Shaping a nanobody against a Commensalibacter tRNA-binding protein

The target is a tRNA-binding protein from Commensalibacter, or possibly one domain of it. The site is a largely nonpolar surface of strands and loops, with exposed aromatic rings and a lysine-rich stretch.

Target sequence: MANPSPSFSFDIRAGTIIDATANSSLGSYLLKVNFGSIIGIRTCVLHTAPHIRAESLLEKHVCAIINFPEYKKNIKTLNTILLCMPDTHGHYVPIQPDHCIPNGGSLFS

Starting nanobody: QVQLQESGGGLVQPGGSLRLSCAASGTIFKLIYMGWYRQAPGKERELVASIVLPAGPDYAESVEGRFTISRDNVKNTLYLQMNSLKPEDTAMYYCRDLLTGSWGQGTQVTVSS

Backbone model:
């Protein structure tokens, strides 16, 4: 039997952005997202529209995959990916719940 | 299964440009975690460029500023635009779905004076 590709089951959670640090270019941010007391605070990266300022990202409710295969960005090893859609200019906009969801709330829970 | 097919390689003079394409089929993740690798004769494969959305792309230091990775989700195709090519860029180039670990068959790039 040939070795199958790895099987992935994405764990998608709601969280709140509690910190945003500008990176090497406008619109590029290293984010800290609070996924509640069990999961904790995770680091995510985002490249969004250049006019978006760090202050406007704070307290946004977002959705993320918290068990993504490890990758490196800005010398950090990360495993959390924001769910985003590109706008008409190709800049990523995070998907947000339309109501306040408790941090760590699970997709399909 | 993900299937990947590279194209666009060839022979080019130093300072020239090529655009590599990687057509994907069976991929369900819209090319969100993809990479370009290269392997020169007698060397290990090395990562030259990667995308992990929604982050910006990453590049090896040796190609930074000269190569650009991009994707077209309508055509389900990953690209590598290679400018200012040097003889040391000569290699077999592979695309890879980093989520599944699947490799393409490769396309040869030869930069010779």
């Amino acid at each position: 039997m040939a070795n199958p590709s790895p099987s992935f089951s994405f764990d998608i959670r709601a969280g709140t952005i509690i910190d945003a640090t500008a990176n090497s270019s406008l619109g590029s941010y290293l984010l800290k997202v609070n996924f509640g007391s069990i999961i904790g605070i995770r680091t995510c990266v985002l490249h969004t529209a250049p006019h978006i300022r760090a202050e406007s990202l704070l307290e946004k409710h977002v959705c993320a995959i918290i068990n993504f295969p490890e990758y490196k960005k800005n010398i950090k090893t990360l495993n959390t990916i924001l769910l985003c859609m590109p706008d008409t200019h190709g800049h990523y906009v995070p998907i947000q719940p339309d109501h306040c969801i408790p941090n760590g709330g699970s997709l399909f829970s | 299964q993900v299937q990947l097919q590279e194209s666009g390689g060839g022979l080019v003079q130093p300072g020239g440009s090529l655009r590599l394409s990687c057509a994907a089929s069976g991929t369900i993740f819209k090319l969100i975690y993809m990479g370009w690798y290269r392997q020169a004769p007698g060397k290990e494969r090395e990562l030259v460029a990667s995308i992990v959305l929604p982050a910006g792309p990453d590049y090896a230091e040796s190609v930074e500023g000269r190569f650009t990775i991009s994707r077209d989700n309508v055509k389900n195709t990953l690209y590598l635009q290679m400018n200012s090519l040097k003889p040391e860029d000569t290699a077999m180039y592979y695309c890879r779905d980093l989520l599944t670990g699947s490799w393409g068959q490769g396309t040869q790039v030869t930069v010779s004076s």

Residues are numbered sequentially along each chain, with no antibody numbering scheme. All structures and binding effects here come from computation, not experiment.

The nanobody engages the site with its three binding loops, CDR1, CDR2 and CDR3. Each candidate makes one mutation in the template, the best design so far, and only an improvement is carried forward.

We begin with L99M in CDR3, where the binder's leucine rests against the target's Phe8, Phe10, Pro69 and Phe68. In the model, it leaves the binder no more or less sticky toward the target. Methionine keeps Phe8 and Phe10 but lets go of Phe68 and Pro69. One flexible, greasy side chain seems about as good as the other, and leucine stays.

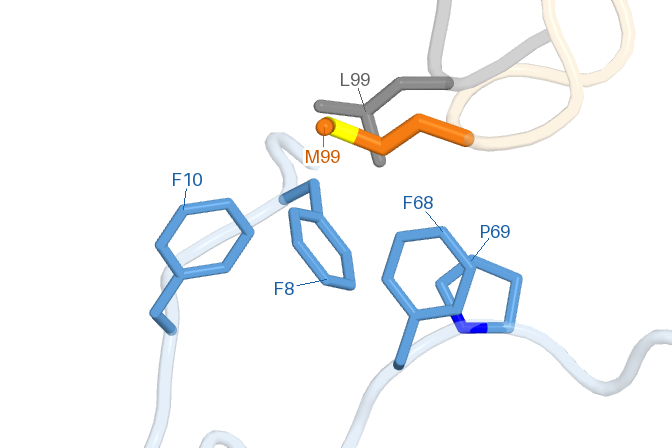
L99M beside the target's Phe8, Phe10, Phe68 and Pro69, with the old side chain gray, the new one orange and target residues blue. In every panel, a dashed line is a polar contact in that particular model; the text goes by what most predictions agree on, which may be fewer bonds.

L99F offers that same patch an aromatic ring in place of the leucine. The predicted verdict for binding is improvement. Phenylalanine retains the leucine's partners, and its flat face probably fits the surrounding rings better in this arrangement. L99F joins the template.

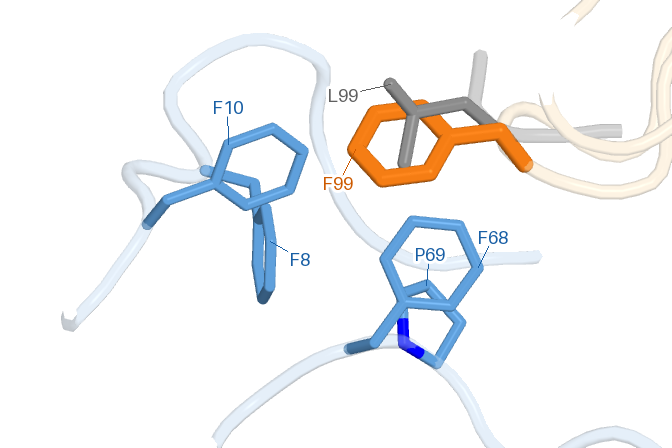
L99F with the target's Phe8, Phe10, Phe68 and Pro69.

V52I lengthens a CDR2 valine that touches the target's Phe68 and Tyr71. By the calculation, it appears to be neutral. Isoleucine also reaches target Ile81, and the binder gains links to Lys73, including a salt bridge from its Asp58. But binder Tyr33 loses its hydrogen bond to the Glu70 backbone, and binder Pro54 leaves Ile81 and Leu82. Gains and losses may cancel.

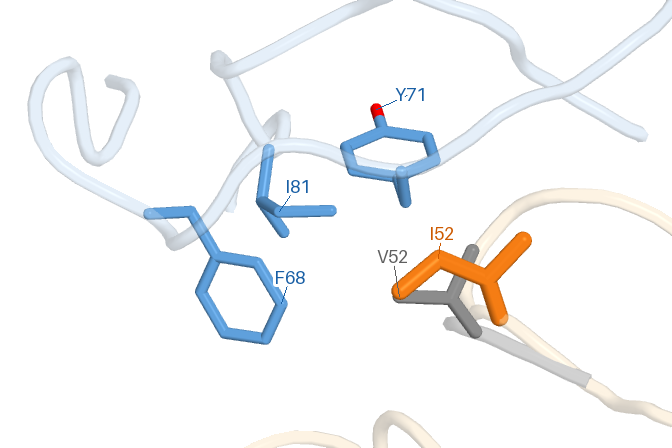
V52I with the target's Phe68, Tyr71 and Ile81.

F29I replaces a CDR1 ring that lies against the target's Phe10. The modelled binder becomes less sticky, and it can no longer be placed reliably on the target. A short, branched side chain probably cannot reproduce the ring-to-ring fit.

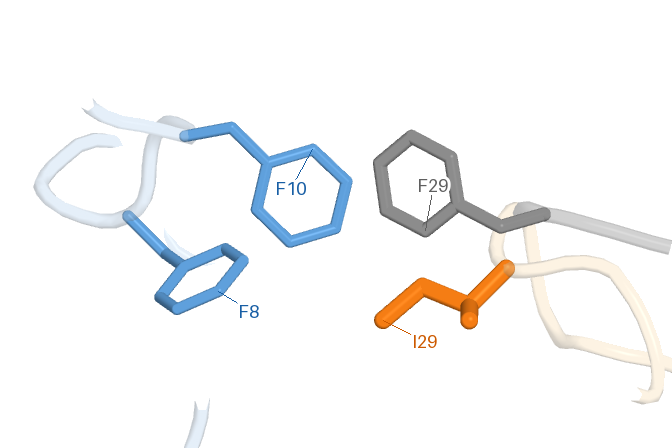
F29I near the target's Phe8 and Phe10.

P57S changes a CDR2 proline that contacts the target's His47 and hydrogen bonds to Lys73 through its backbone. With serine introduced, the forecast for binding is impairment. The hydrogen bond survives, but the His47 contact goes. Proline likely contributes both a nonpolar surface and a stiffer loop.

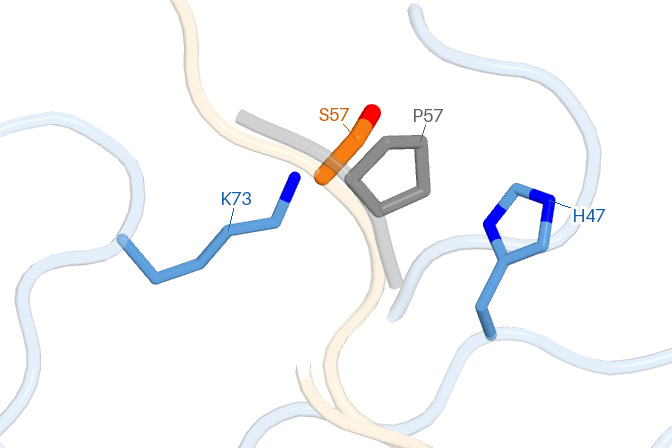
P57S with the target's His47 and Lys73.

L53F enlarges the CDR2 leucine that leans on the target's Tyr92. Computationally, this looks neutral for binding. The ring adds target Ile81 and Cys84, and the Asp58 salt bridge forms. Meanwhile the binder's Tyr33 loses its hydrogen bond, Val52 leaves Phe68 and Pro54 leaves Ile81. The extra bulk seems only to redistribute contacts.

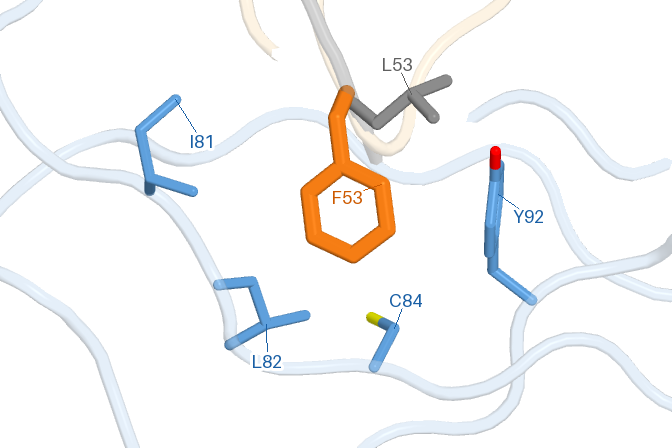
L53F with the target's Ile81, Leu82, Cys84 and Tyr92.

T100I alters a CDR3 threonine that only grazes the target's Asn3. Predicted stickiness stays about the same. Isoleucine finds no lasting partner, so its nonpolar surface probably goes unused. Elsewhere, the binder again gains contact with Lys73 while giving up some with Glu70, Phe68 and Ile81.

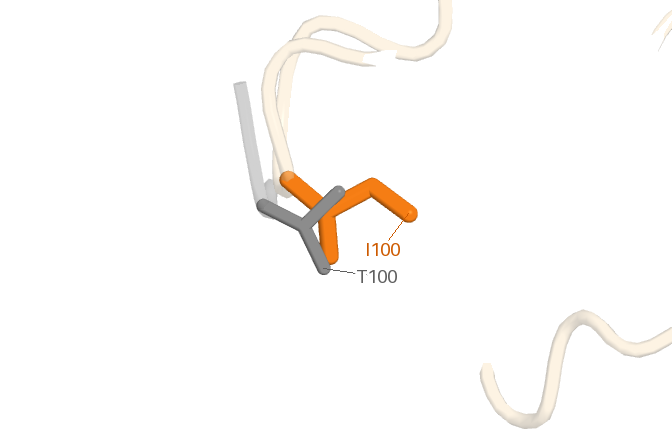
T100I, with no target residue close enough to be drawn.

A55N puts a larger, polar group on a CDR2 alanine that sits against the target's Val45 and bonds to Lys73 through its backbone. The computed verdict is severe impairment. No dependable binding arrangement emerges. The spot is probably too tight or too nonpolar for an amide, which needs room and hydrogen bond partners.

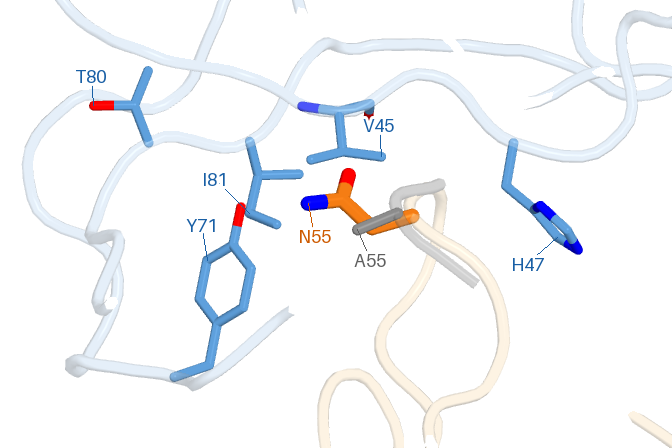
A55N laid onto the template's pose, with the target's Val45, His47, Tyr71, Thr80 and Ile81.

F99D swaps the binder's ring among the target's Phe8, Phe10, Phe68 and Pro69 for a carboxylate. In the prediction, this appears to compromise binding, and the docking becomes uncertain. A likely cause is the charge, which is costly to pull out of water and set against a greasy patch.

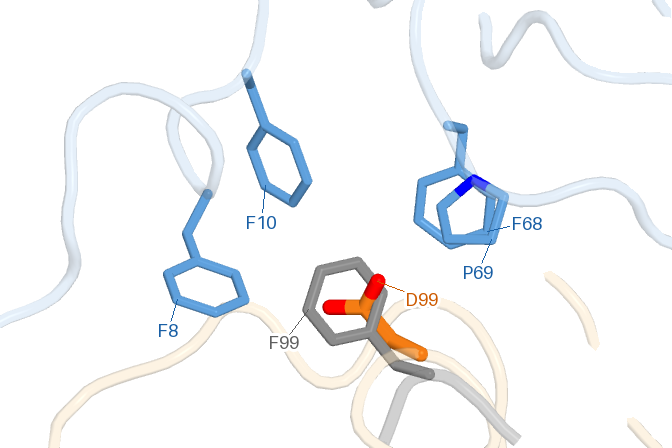
F99D with the target's Phe8, Phe10, Phe68 and Pro69.

D58M replaces the CDR2 aspartate that hydrogen bonds to the backbone of the target's Asn74. It renders the modelled binder far less sticky, with no well-defined position on the target. Methionine cannot stand in for that polar bond, and it removes a negative charge that presumably suits the nearby target Lys72 and Lys73.

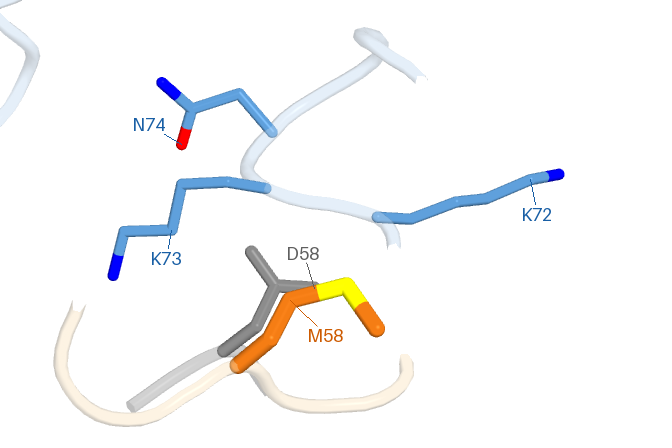
D58M with the target's Lys72, Lys73 and Asn74.

G101I adds a branched side chain to a CDR3 glycine that just brushes the target's Asn3. The expected result for binding is impairment. Isoleucine makes no stable contact, while the binder's Tyr33 loses its hydrogen bond and Pro54 leaves Leu82. Branching may strain a backbone suited to glycine, though the contacts do not settle the cause.

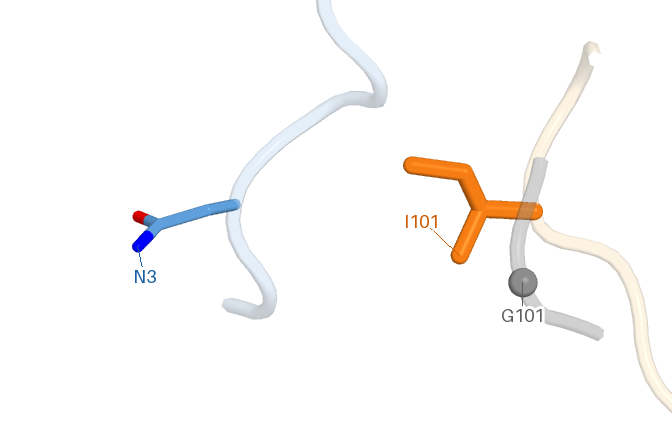
G101I near the target's Asn3.

D58L tries leucine in place of the binder's aspartate, the partner of the target's Asn74 backbone. According to the model, it compromises binding, though less sharply than methionine. The placement is again unreliable. Both nonpolar replacements point to a need for polarity here, probably a negative charge.

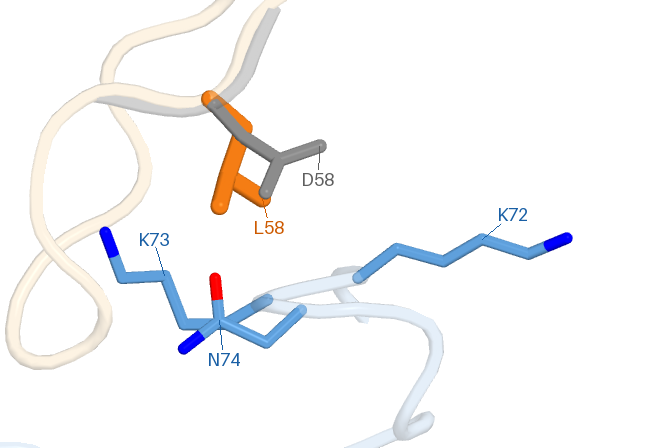
D58L laid onto the template's pose, with the target's Lys72, Lys73 and Asn74.

F29W expands the binder's ring against the target's Phe10 into a double ring. The binder is predicted to be less sticky, and no convincing complex forms. Being aromatic is apparently not enough: with isoleucine also faring poorly, phenylalanine's particular size and shape seem to matter.

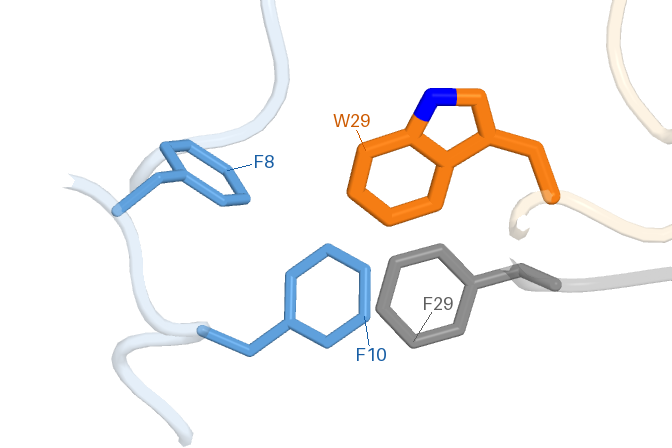
F29W near the target's Phe8 and Phe10.

F29R brings a long, positive side chain to that same contact with target Phe10. The predicted verdict is heavy impairment, and the binder has no trustworthy resting place. Arginine can stack on aromatic rings, but here it probably adds the cost of a poorly hydrated charge to the loss of fit.

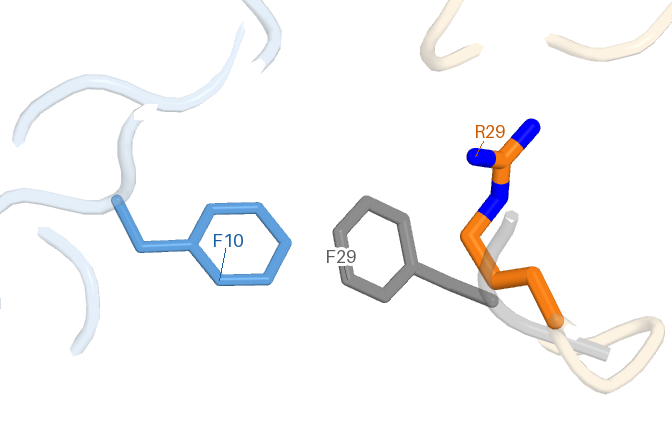
F29R near the target's Phe10.

Y33L changes the CDR1 tyrosine that nestles against the target's Phe68 and Tyr71 and hydrogen bonds to the Glu70 backbone. In the calculation, it appears to compromise binding greatly, leaving the orientation in doubt. Leucine lacks both ring and hydroxyl. Since other candidates drop the hydrogen bond without a net penalty, the ring is probably the greater loss.

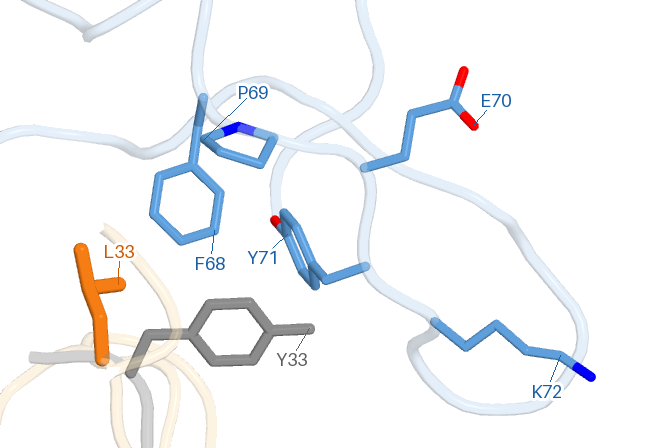
Y33L with the target's Phe68, Pro69, Glu70, Tyr71 and Lys72.

G101N gives a polar side chain to the binder's glycine at the fringe of target Asn3. The modelled binder is about as sticky as before. Asparagine settles against Asn3, while binder Pro54 leaves Leu82. Asparagine tolerates glycine-like backbone shapes and exposure to water better than isoleucine does, which may explain their different results.

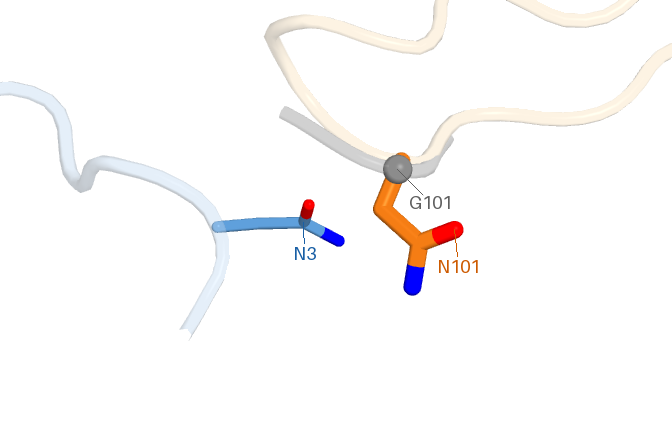
G101N near the target's Asn3.

Y33I puts a branched side chain where the binder's tyrosine meets the target's Phe68, Tyr71 and Glu70 backbone. The computed verdict is impairment, milder than with leucine, and the binding geometry is again unresolved. Greasiness alone seems unable to replace tyrosine's reach and flat surface.

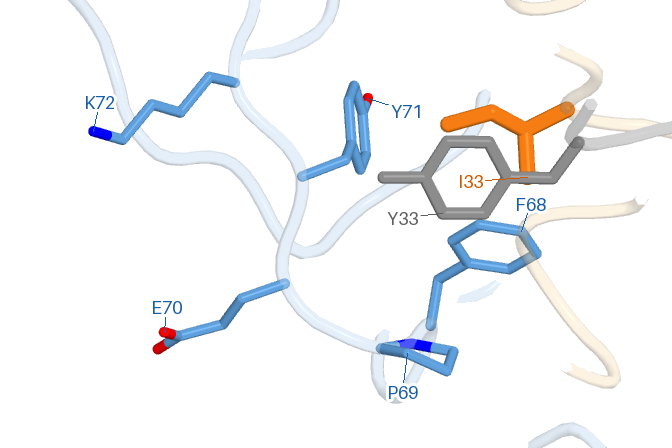
Y33I with the target's Phe68, Pro69, Glu70, Tyr71 and Lys72.

G56L builds out a CDR2 glycine that only skims the target's His47 and Lys73. In the prediction, it appears to boost binding. Leucine lies against His47, and its backbone hydrogen bonds to Lys73, which also gains contact with binder Ala55 and a salt bridge with Asp58. The Tyr33 hydrogen bond goes, as do Val52's contact with Phe68 and Pro54's with Ile81. Similar trades occur in neutral candidates, so the gain probably comes from filling the space beside His47. G56L joins L99F in the template.

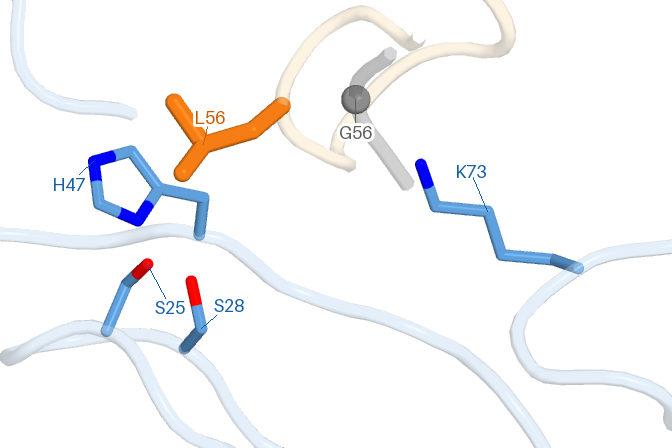
G56L with the target's Ser25, Ser28, His47 and Lys73.

F99G removes the CDR3 side chain that covers the target's Phe8, Phe10, Phe68 and Pro69. It renders the modelled binder stickier. Glycine has only a glancing contact with Pro69, but the binder's Phe29 now reaches Phe8, Phe68 and Pro69 as well as Phe10. A hydrogen bond from framework Arg71 to target Tyr92 is lost. The likely explanation is that the two binder rings were competing for one patch, which Phe29 serves better when given room. Aspartate also removed the ring, but brought a charge with it. Glycine is kept, though it was tested only with Leu56 present.

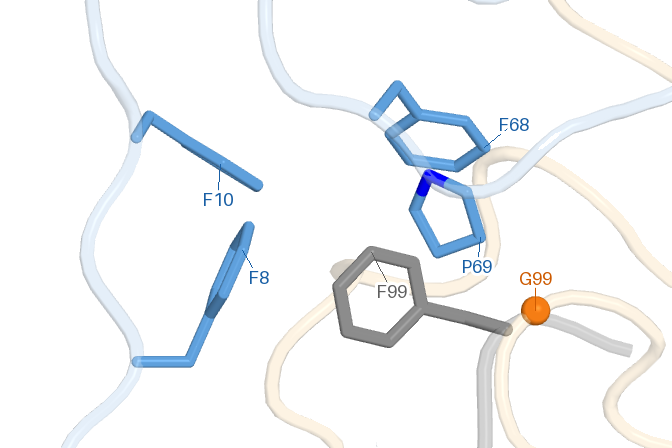
F99G with the target's Phe8, Phe10, Phe68 and Pro69.

That candidate is the best overall. It differs from the start by G56L/L99G, is predicted to bind far better, and has a confidently modelled interface.

Final nanobody: QVQLQESGGGLVQPGGSLRLSCAASGTIFKLIYMGWYRQAPGKERELVASIVLPALPDYAESVEGRFTISRDNVKNTLYLQMNSLKPEDTAMYYCRDLGTGSWGQGTQVTVSS

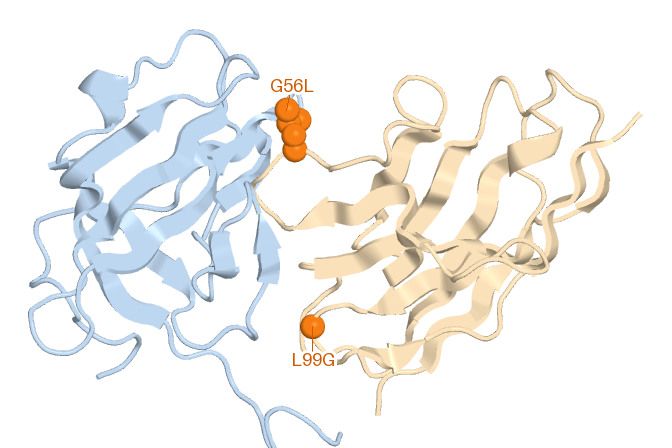
The final complex, with the target pale blue, the binder pale orange and the changed positions, G56L/L99G, as orange spheres.

So what does this target want? The predictions favor well-fitted rings from CDR1: phenylalanine at binder position 29 for the patch of Phe8, Phe10, Phe68 and Pro69, and tyrosine at 33 for Phe68 and Tyr71. The binder's Ile28 and Ile32 add nonpolar contact alongside. At 99, phenylalanine beats leucine, but the best model leaves that space to Phe29.

In CDR2, they favor a small alanine at 55 against target Val45, leucine at 56 beside His47, proline at 57, and aspartate at 58 to pair with Lys73. The binder's Pro54, never mutated, sits among Val45, Leu46, Leu82, Cys84 and Tyr92 and bonds backbone to backbone with His47. Positions 52 and 53 accept somewhat larger nonpolar groups without benefit.

The predictions argue against charge at the aromatic patch, aliphatic substitutes for the CDR1 rings, a larger ring at 29, an amide at 55 and nonpolar replacements at 58. Isoleucine at the CDR3 fringe brings nothing at 100 and a penalty at 101. Added bulk is favored where it fills an empty space without displacing a useful neighbor.